The target was a WH2 domain-containing protein from Actinomycetes.

Target sequence: MAYPDVVALLRTYLLPIVDPVEVVSRVPLPRPDQLVQIRRVGGTELRPVRDQPRVDVFCWAATDPAAWTLADLVRRSVHALAGTVLLGPTVYRVDETLGPRSLDDPPTGTPRVWMTFSVSVRADDAIAR

Starting minibinder sequence: DSIRELLRFFQILYENQARENPGAAPLVRKYKRRLRRLAREARSRSEFFRQAARLLARFLQEQ

Folding the sequences together gives this model.
Amino acid sequence: MAYPDVVALLRTYLLPIVDPVEVVSRVPLPRPDQLVQIRRVGGTELRPVRDQPRVDVFCWAATDPAAWTLADLVRRSVHALAGTVLLGPTVYRVDETLGPRSLDDPPTGTPRVWMTFSVSVRADDAIAR
Amino acid sequence: DSIRELLRFFQILYENQARENPGAAPLVRKYKRRLRRLAREARSRSEFFRQAARLLARFLQEQ
């Protein structure tokens, strides 16, 4: 696996922040009214020390205001990671490649806010761990 | 990871917030004091992490 598991790191970080909202990769059945969904959608590997994964984040809620409130919290939380180390790699940069916008779930009409980040990470290989 | 390592992680988050937004410095100082109190009172690493994350969420929403 060429990339650190950035989705797992983001989930670990976000879970207590958005509690009791669940943070998942796949939408569970039955789907809760509020949900943060994170999906890796690509990224640029910058040789073995650096990685720049791209992740989609969908914030689901029962109403548009609730979805935007959840999305704003998630957005600010992800940006706060820049310049920190959590459970492994240094997150040295966070870029918002697609800012938050409404994208209701087509089959159900459920309110949802979609955003995309590029999360630049570096393994600290000087001291392995 | 120890409570001390988690405390440092959250302290860096707050310091970065003050650097990016100097007008937030008083609020950052307030929340950093609360964070240190949580670290002293926490019974476990996981309790501290949860409480510190909730505190951060409140800070981010007040900005």
């Amino acid at each position: 696996m060429a990339y650190p598991d950035v989705v797992a790191l983001l989930r670990t970080y976000l879970l207590p922040i958005v509690d009791p909202v669940e943070v998942v990769s796949r939408v569970p059945l039955p789907r809760p009214d509020q949900l943060v969904q994170i999906r890796r959608v690509g990224g640029t590997e910058l040789r073995p020390v650096r990685d720049q994964p791209r992740v989609d984040v969908f914030c689901w809620a029962a109403t548009d205001p609730a979805a935007w409130t959840l999305a704003d919290l998630v957005r600010r939380s992800v940006h706060a990671l820049a310049g920190t180390v959590l459970l492994g790699p240094t997150v040295y940069r966070v870029d918002e490649t697609l800012g938050p916008r409404s994208l209701d779930d087509p089959p159900t009409g459920t309110p949802r806010v979609w955003m995309t980040f590029s999360v630049s990470v570096r393994a600290d290989d000087a001291i392995a761990r | 990871d120890s409570i001390r390592e988690l405390l440092r992680f959250f302290q860096i988050l707050y310091e970065n917030q003050a650097r990016e937004n100097p007008g937030a410095a008083p609020l950052v100082r307030k929340y950093k004091r609360r964070l240190r109190r949580l670290a002293r009172e926490a019974r476990s690493r996981s309790e501290f992490f949860r409480q510190a994350a909730r505190l951060l969420a409140r800070f981010l929403q007040e900005q």

All structures and effects on binding described here came from computational prediction, and none was measured in a laboratory.

The first step was A53G, in binder helix 3, where the alanine had rested against target P16. Computed binding went up by a wide margin, and the variant became the working design. G53 only grazed target P16 and I17, while binder A57 gained a contact with target L73. Removing the methyl group probably let helix 3 settle closer to the target.

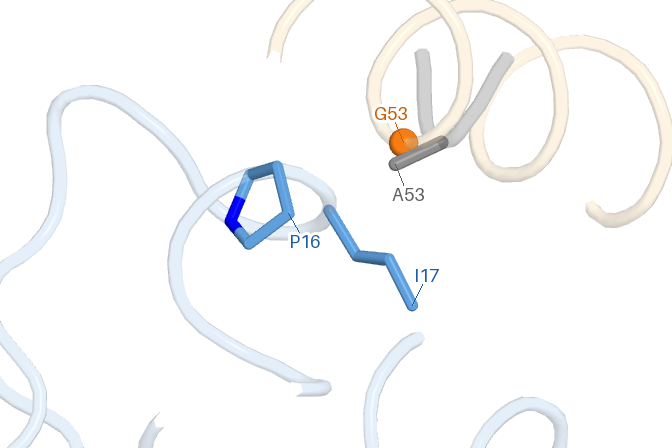
Binder replacement A53G beside target P16 and I17, with the old side chain in gray, the new residue in orange and the target's residues in blue. Throughout, dashed lines are the polar contacts of just the one model drawn; the text follows the consensus of the predictions, so the two can differ.

The next step combined L13H+L60I. Binder L13, in helix 1, had packed against target A80 and T84; L60, in helix 3, had touched target L73, R76 and S77 and made a backbone hydrogen bond with R76. The pair was far inferior by the score and was dropped. No reliable pose emerged. A polar ring on a largely nonpolar patch or a β-branched residue in the helix could have been responsible.

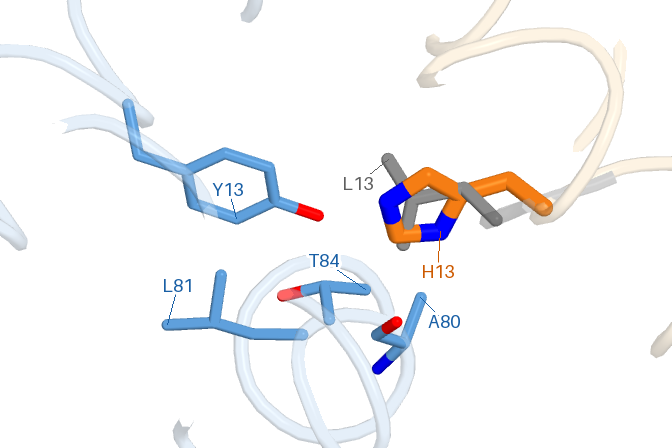
Binder L13H with target Y13, A80, L81 and T84.

A57V enlarged a helix 3 alanine that sat against target I17 and L73. The result was a large predicted loss. The binder could no longer be placed with confidence, suggesting too little room for valine's extra methyl groups.

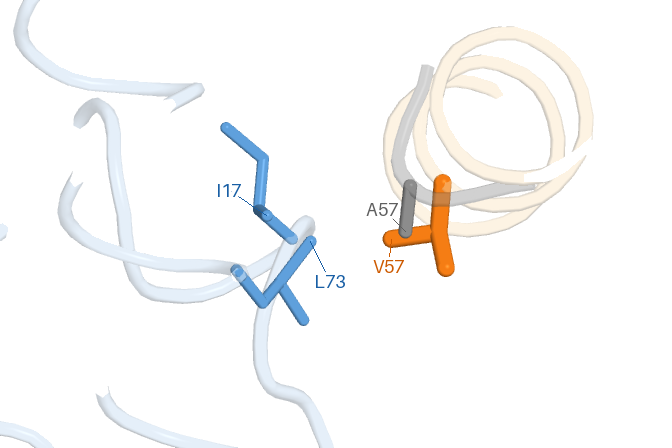
Binder A57V with target I17 and L73.

D1Q+E20A removed two acidic residues, at the binder's N-terminus and in helix 1, neither in steady contact with the target. The modelled interaction got stronger, and both replacements entered the working design. Q1 packed against target L87, whereas A20 made no stable contact. A neutral side chain may suit that leucine better than aspartate, but neither replacement was tested alone.

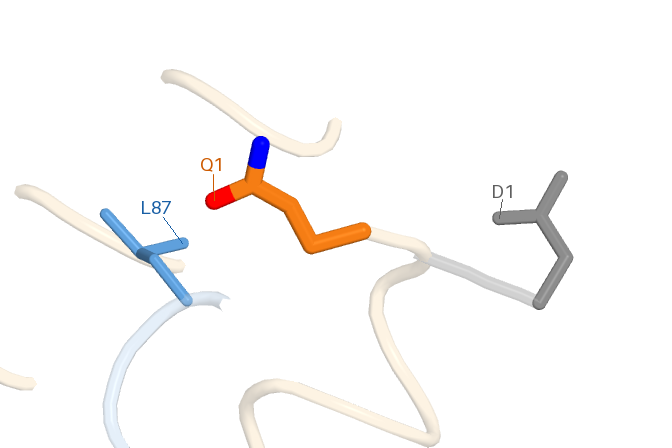
Binder D1Q near target L87, with the old binder laid onto the new pose.

A18E placed a charge in helix 1, where the alanine had no lasting target contact. It underperformed in silico and was not kept. E18 also stayed clear of the target, so the contacts did not explain the result.

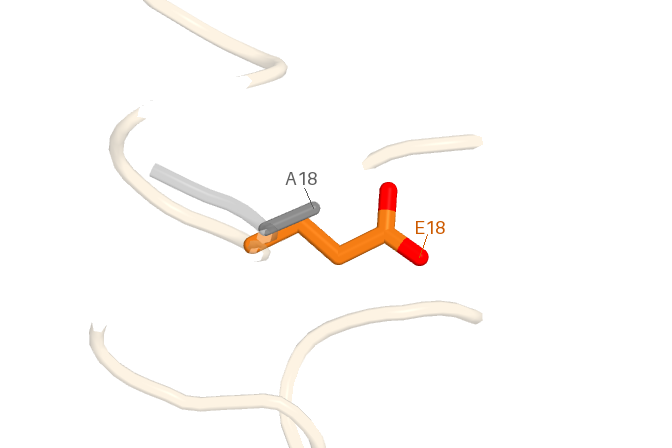
Binder A18E, with no target residue close enough to be drawn.

L6T changed another helix 1 residue without a steady partner on the target. Computed binding went down. T6 formed no stable contact either, but the backbone hydrogen bond between binder R54 and target P16 disappeared. The smaller, more polar residue may have altered the binder's own packing and shifted helix 3.

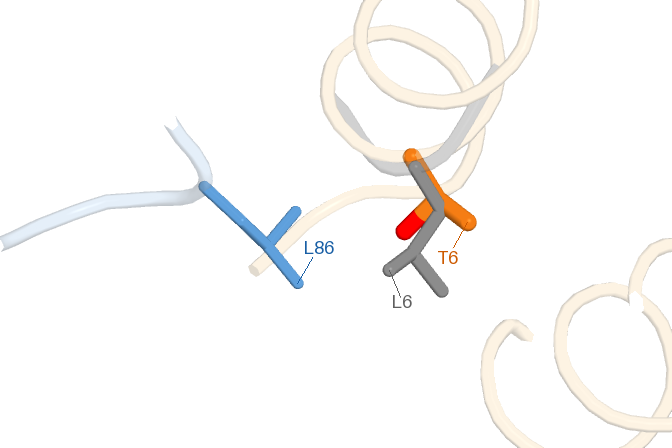
Binder L6T near target L86.

Q61R replaced a glutamine near the end of helix 3 that brushed target L73. The modelled interaction became much weaker. R61 lightly touched target L73 and R76, and bringing two positive charges together may have been costly.

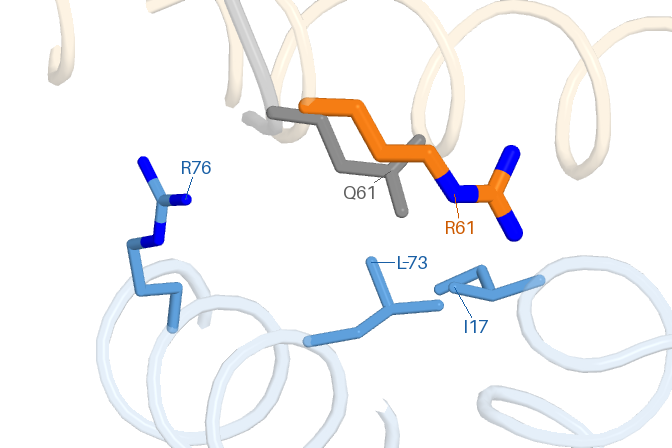
Binder Q61R with target I17, L73 and R76.

A57M put a long, flexible side chain in place of the alanine facing target I17 and L73. This step brought a large predicted loss. M57 still packed against both residues, so retaining the contacts was not enough. Together with valine, methionine suggested that added bulk here hinders the close approach of helix 3.

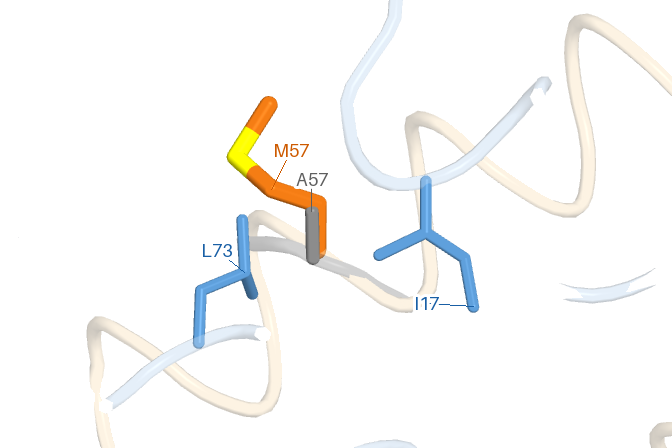
Binder A57M with target I17 and L73.

G53E introduced an acidic side chain where the binder's glycine skimmed target P16 and I17. The variant was far inferior by the score and had no dependable pose. Glutamate probably crowded this spot, and its charge would have been poorly matched to these nonpolar residues.

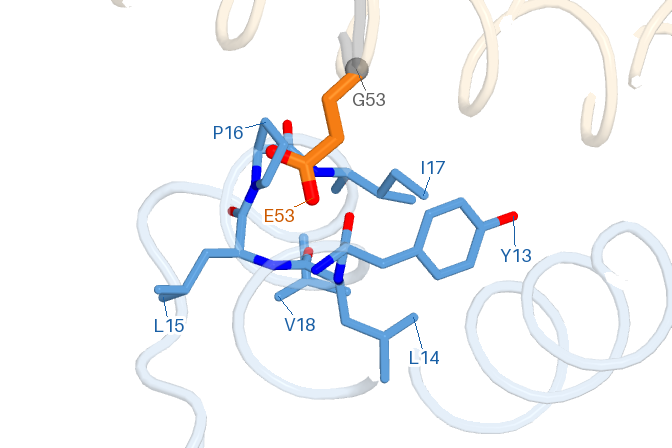
Binder G53E laid onto the earlier design's pose, with target Y13, L14, L15, P16, I17 and V18.

F9V+L13M altered two helix 1 residues. Binder F9 had spread across target Y13, L81, T84, V85 and L86, and binder L13 had touched target A80 and T84. The combination underperformed in silico. V9 retained only target L86, while M13 reached target Y13, L81 and T84. Binder Q1 traded its packing on target L87 for hydrogen bonds to the V85 and L87 backbone, and binder R50 met target P16. However, binder R54 lost its bond to target P16, and binder L56 left target I17. The rearrangement apparently cost more than it returned, though neither replacement could be singled out.

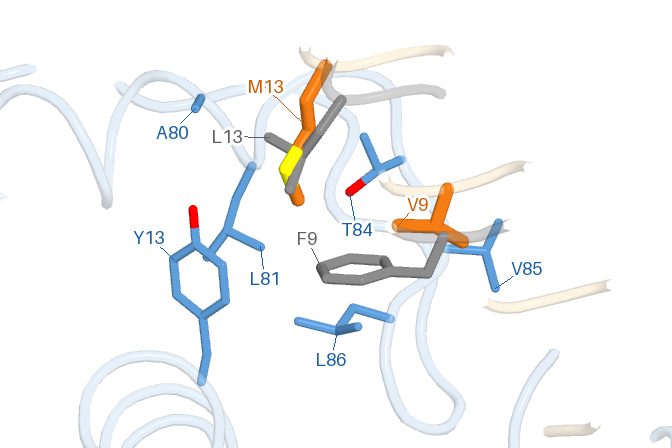
Binder F9V+L13M with target Y13, A80, L81, T84, V85 and L86.

In L56F+Q61R, both replacements lay in helix 3, where L56 had packed against target Y13 and I17 and Q61 had grazed target L73. Computed binding fell, and the pair was set aside. F56 lay against target A80 instead, and R61 again brushed target L73 and R76. Binder L13 gained target L81, and binder N16 hydrogen-bonded to the backbone of target A80. The predicted loss was smaller than with Q61R alone, so phenylalanine appeared to compensate in part.

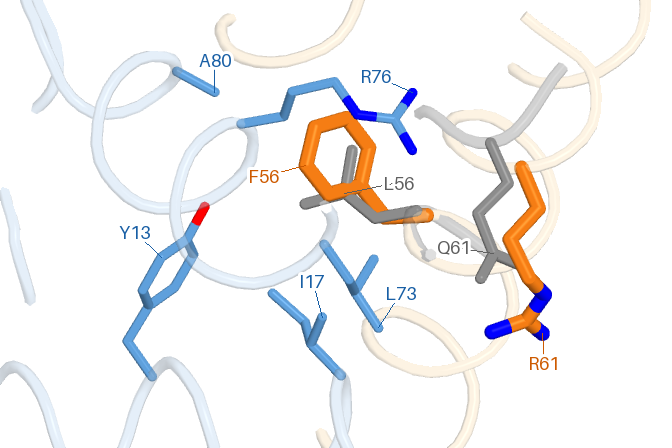
Binder L56F+Q61R with target Y13, I17, L73, R76 and A80.

G53I offered a hydrophobic side chain in place of the glycine beside target P16 and I17. It underperformed badly in silico, yielding no trustworthy pose. With alanine, glutamate and isoleucine all inferior to glycine by the score, the likely constraint was space rather than polarity.

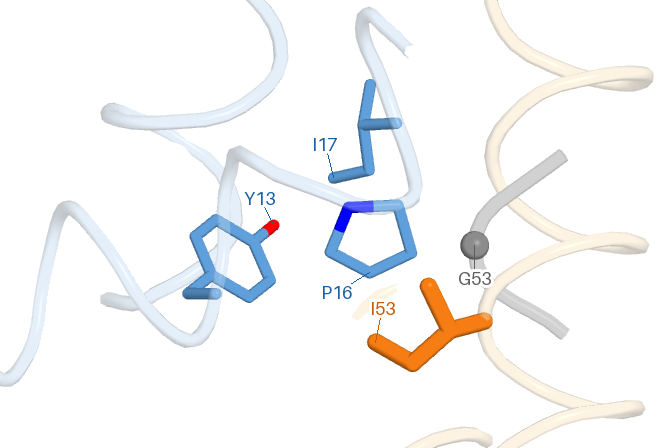
Binder G53I with target Y13, P16 and I17.

L56E exchanged the binder leucine lying on target Y13 and I17 for an acid. The modelled interaction weakened sharply. No confident placement was found, plausibly because a carboxylate would lose its surrounding water against this hydrophobic surface without gaining a partner.

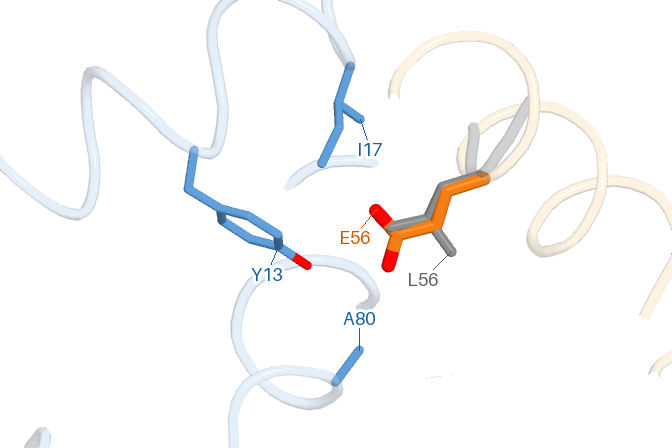
Binder L56E laid onto the earlier design's pose, with target Y13, I17 and A80.

L6T+F9T put threonine at two helix 1 positions. L6 had no steady target contact, whereas F9 covered target Y13, L81, T84, V85 and L86. Computed binding was essentially unchanged, and the working design was retained. T6 stayed off the target, and T9 kept only target V85 and L86. Binder F10 picked up target L86 and binder F49 reached target Y13, while binder Q1, R54 and L56 lost their respective contacts with target L87, P16 and I17. Since L6T alone had been a predicted loss, F9T seemed to offset it, perhaps by letting other aromatic residues fill in. Phenylalanine at position 9 thus appeared dispensable in this context.

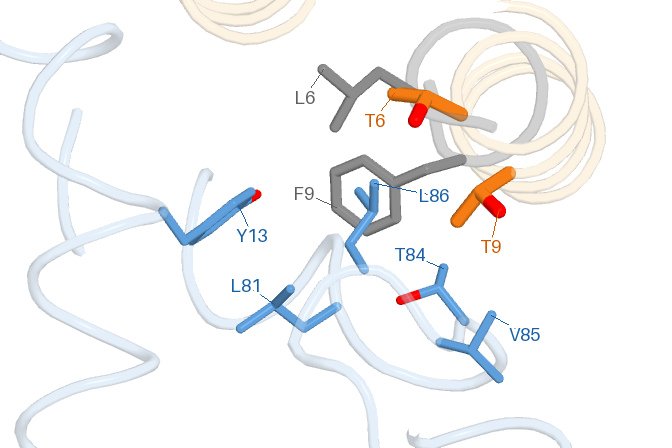
Binder L6T+F9T with target Y13, L81, T84, V85 and L86.

Q61Y set an aromatic ring where the binder's glutamine had lightly touched target L73. The outcome was a predicted loss. Y61 packed against target T69 and L73, so the added contact did not account for the result. Like arginine, tyrosine may have been too bulky here.

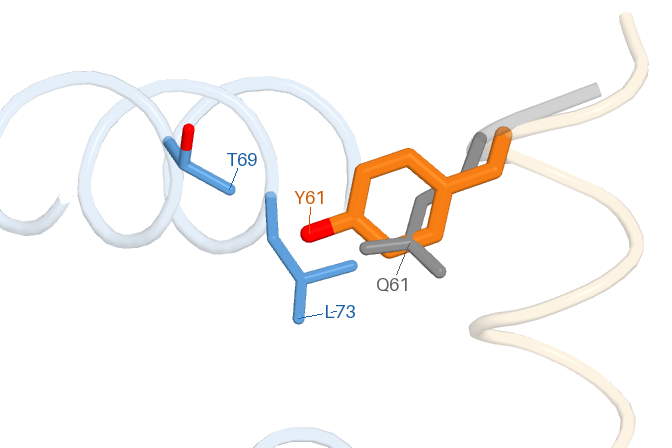
Binder Q61Y with target T69 and L73.

F9L+Q63I changed the phenylalanine on target Y13, L81 and T84 to L86, along with the binder's C-terminal glutamine, which skimmed target R76. Computed binding dropped steeply, and no reliable pose remained. Because variants with smaller residues at position 9 had kept a pose, the lost ring alone was an unconvincing explanation; leucine's shape or the hydrophobic terminus may have mattered.

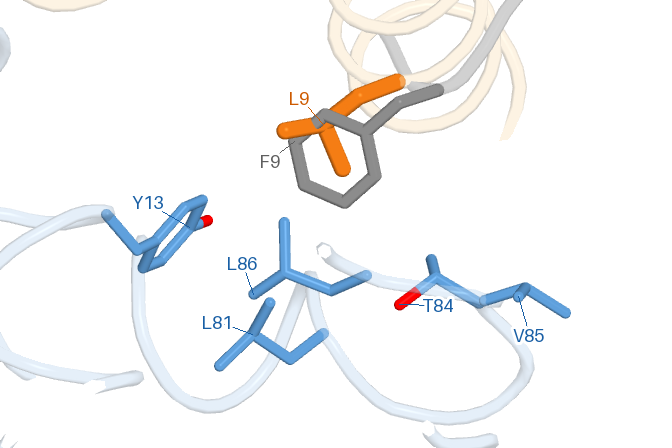
Binder F9L with target Y13, L81, T84, V85 and L86.

F49V+Q63E replaced a helix 3 phenylalanine resting on target T12 and P16, and the terminal glutamine near target R76. The pair was markedly inferior by the score. V49 held only target P16, and binder L56 lost target Y13. E63 merely brushed target R76, without forming a salt bridge. Reduced hydrophobic coverage was a plausible cause, although the two effects were not separated.

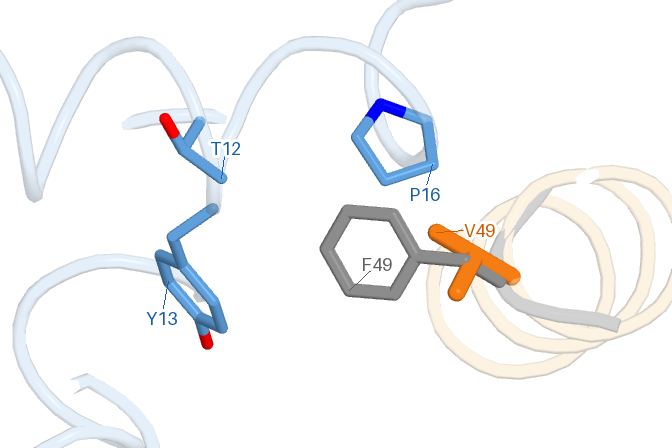
Binder F49V with target T12, Y13 and P16.

G53A+L60A restored the methyl group near target P16 and I17 and shortened the binder leucine that packed on target L73, R76 and S77 and made a backbone hydrogen bond with R76. This step produced a large predicted loss and was rejected. The pose became uncertain. The starting design had docked with A53, so lost leucine packing may have compounded the reversal of the first step.

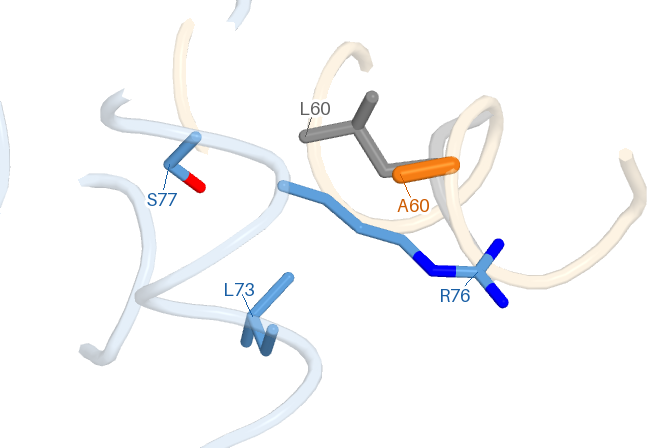
Binder L60A laid onto the earlier design's pose, with target L73, R76 and S77.

The best design overall carried D1Q+E20A+A53G. It far outperformed the starting design in silico, and its interface was predicted with confidence.

Final sequence: QSIRELLRFFQILYENQARANPGAAPLVRKYKRRLRRLAREARSRSEFFRQAGRLLARFLQEQ

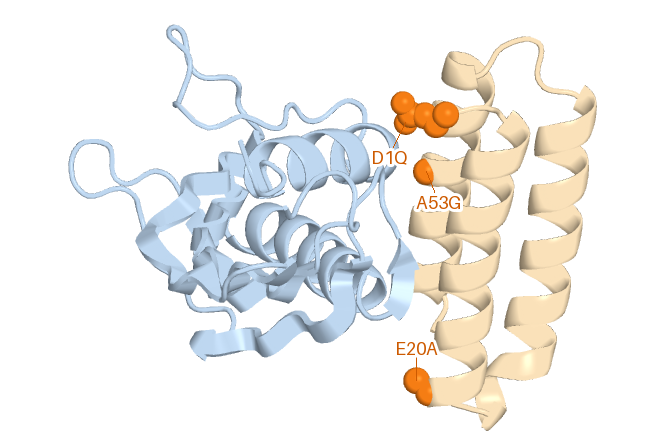
The final complex, with the target in pale blue, the binder in pale orange and the positions that differ from the start as orange spheres.

For this target, the predictions favored a closely fitting helix 3, with glycine at binder position 53 over target P16 and I17 and alanine at 57 against target I17 and L73. Hydrophobic binder residues surrounded them: F49 on target T12 and P16, L56 on target Y13 and I17, and L60 on target L73, R76 and S77. In helix 1, binder F9 and L13 covered the patch formed by target Y13, A80, L81 and T84 to L86, although threonine at 9 was tolerated alongside L6T. The support for binder L13, F49 and L60 came only from paired replacements, as did that for a neutral Q1 beside target L87.

The favored model also kept polar links that were never tested directly: binder N16 hydrogen-bonded to the backbone of target A82 and G83, and binder R54 made a salt bridge with target D19 and a backbone hydrogen bond with target P16. The predictions disfavored added bulk at binder positions 53 and 57, an acid at 56 or 18, arginine or tyrosine at 61, and threonine at 6 on its own.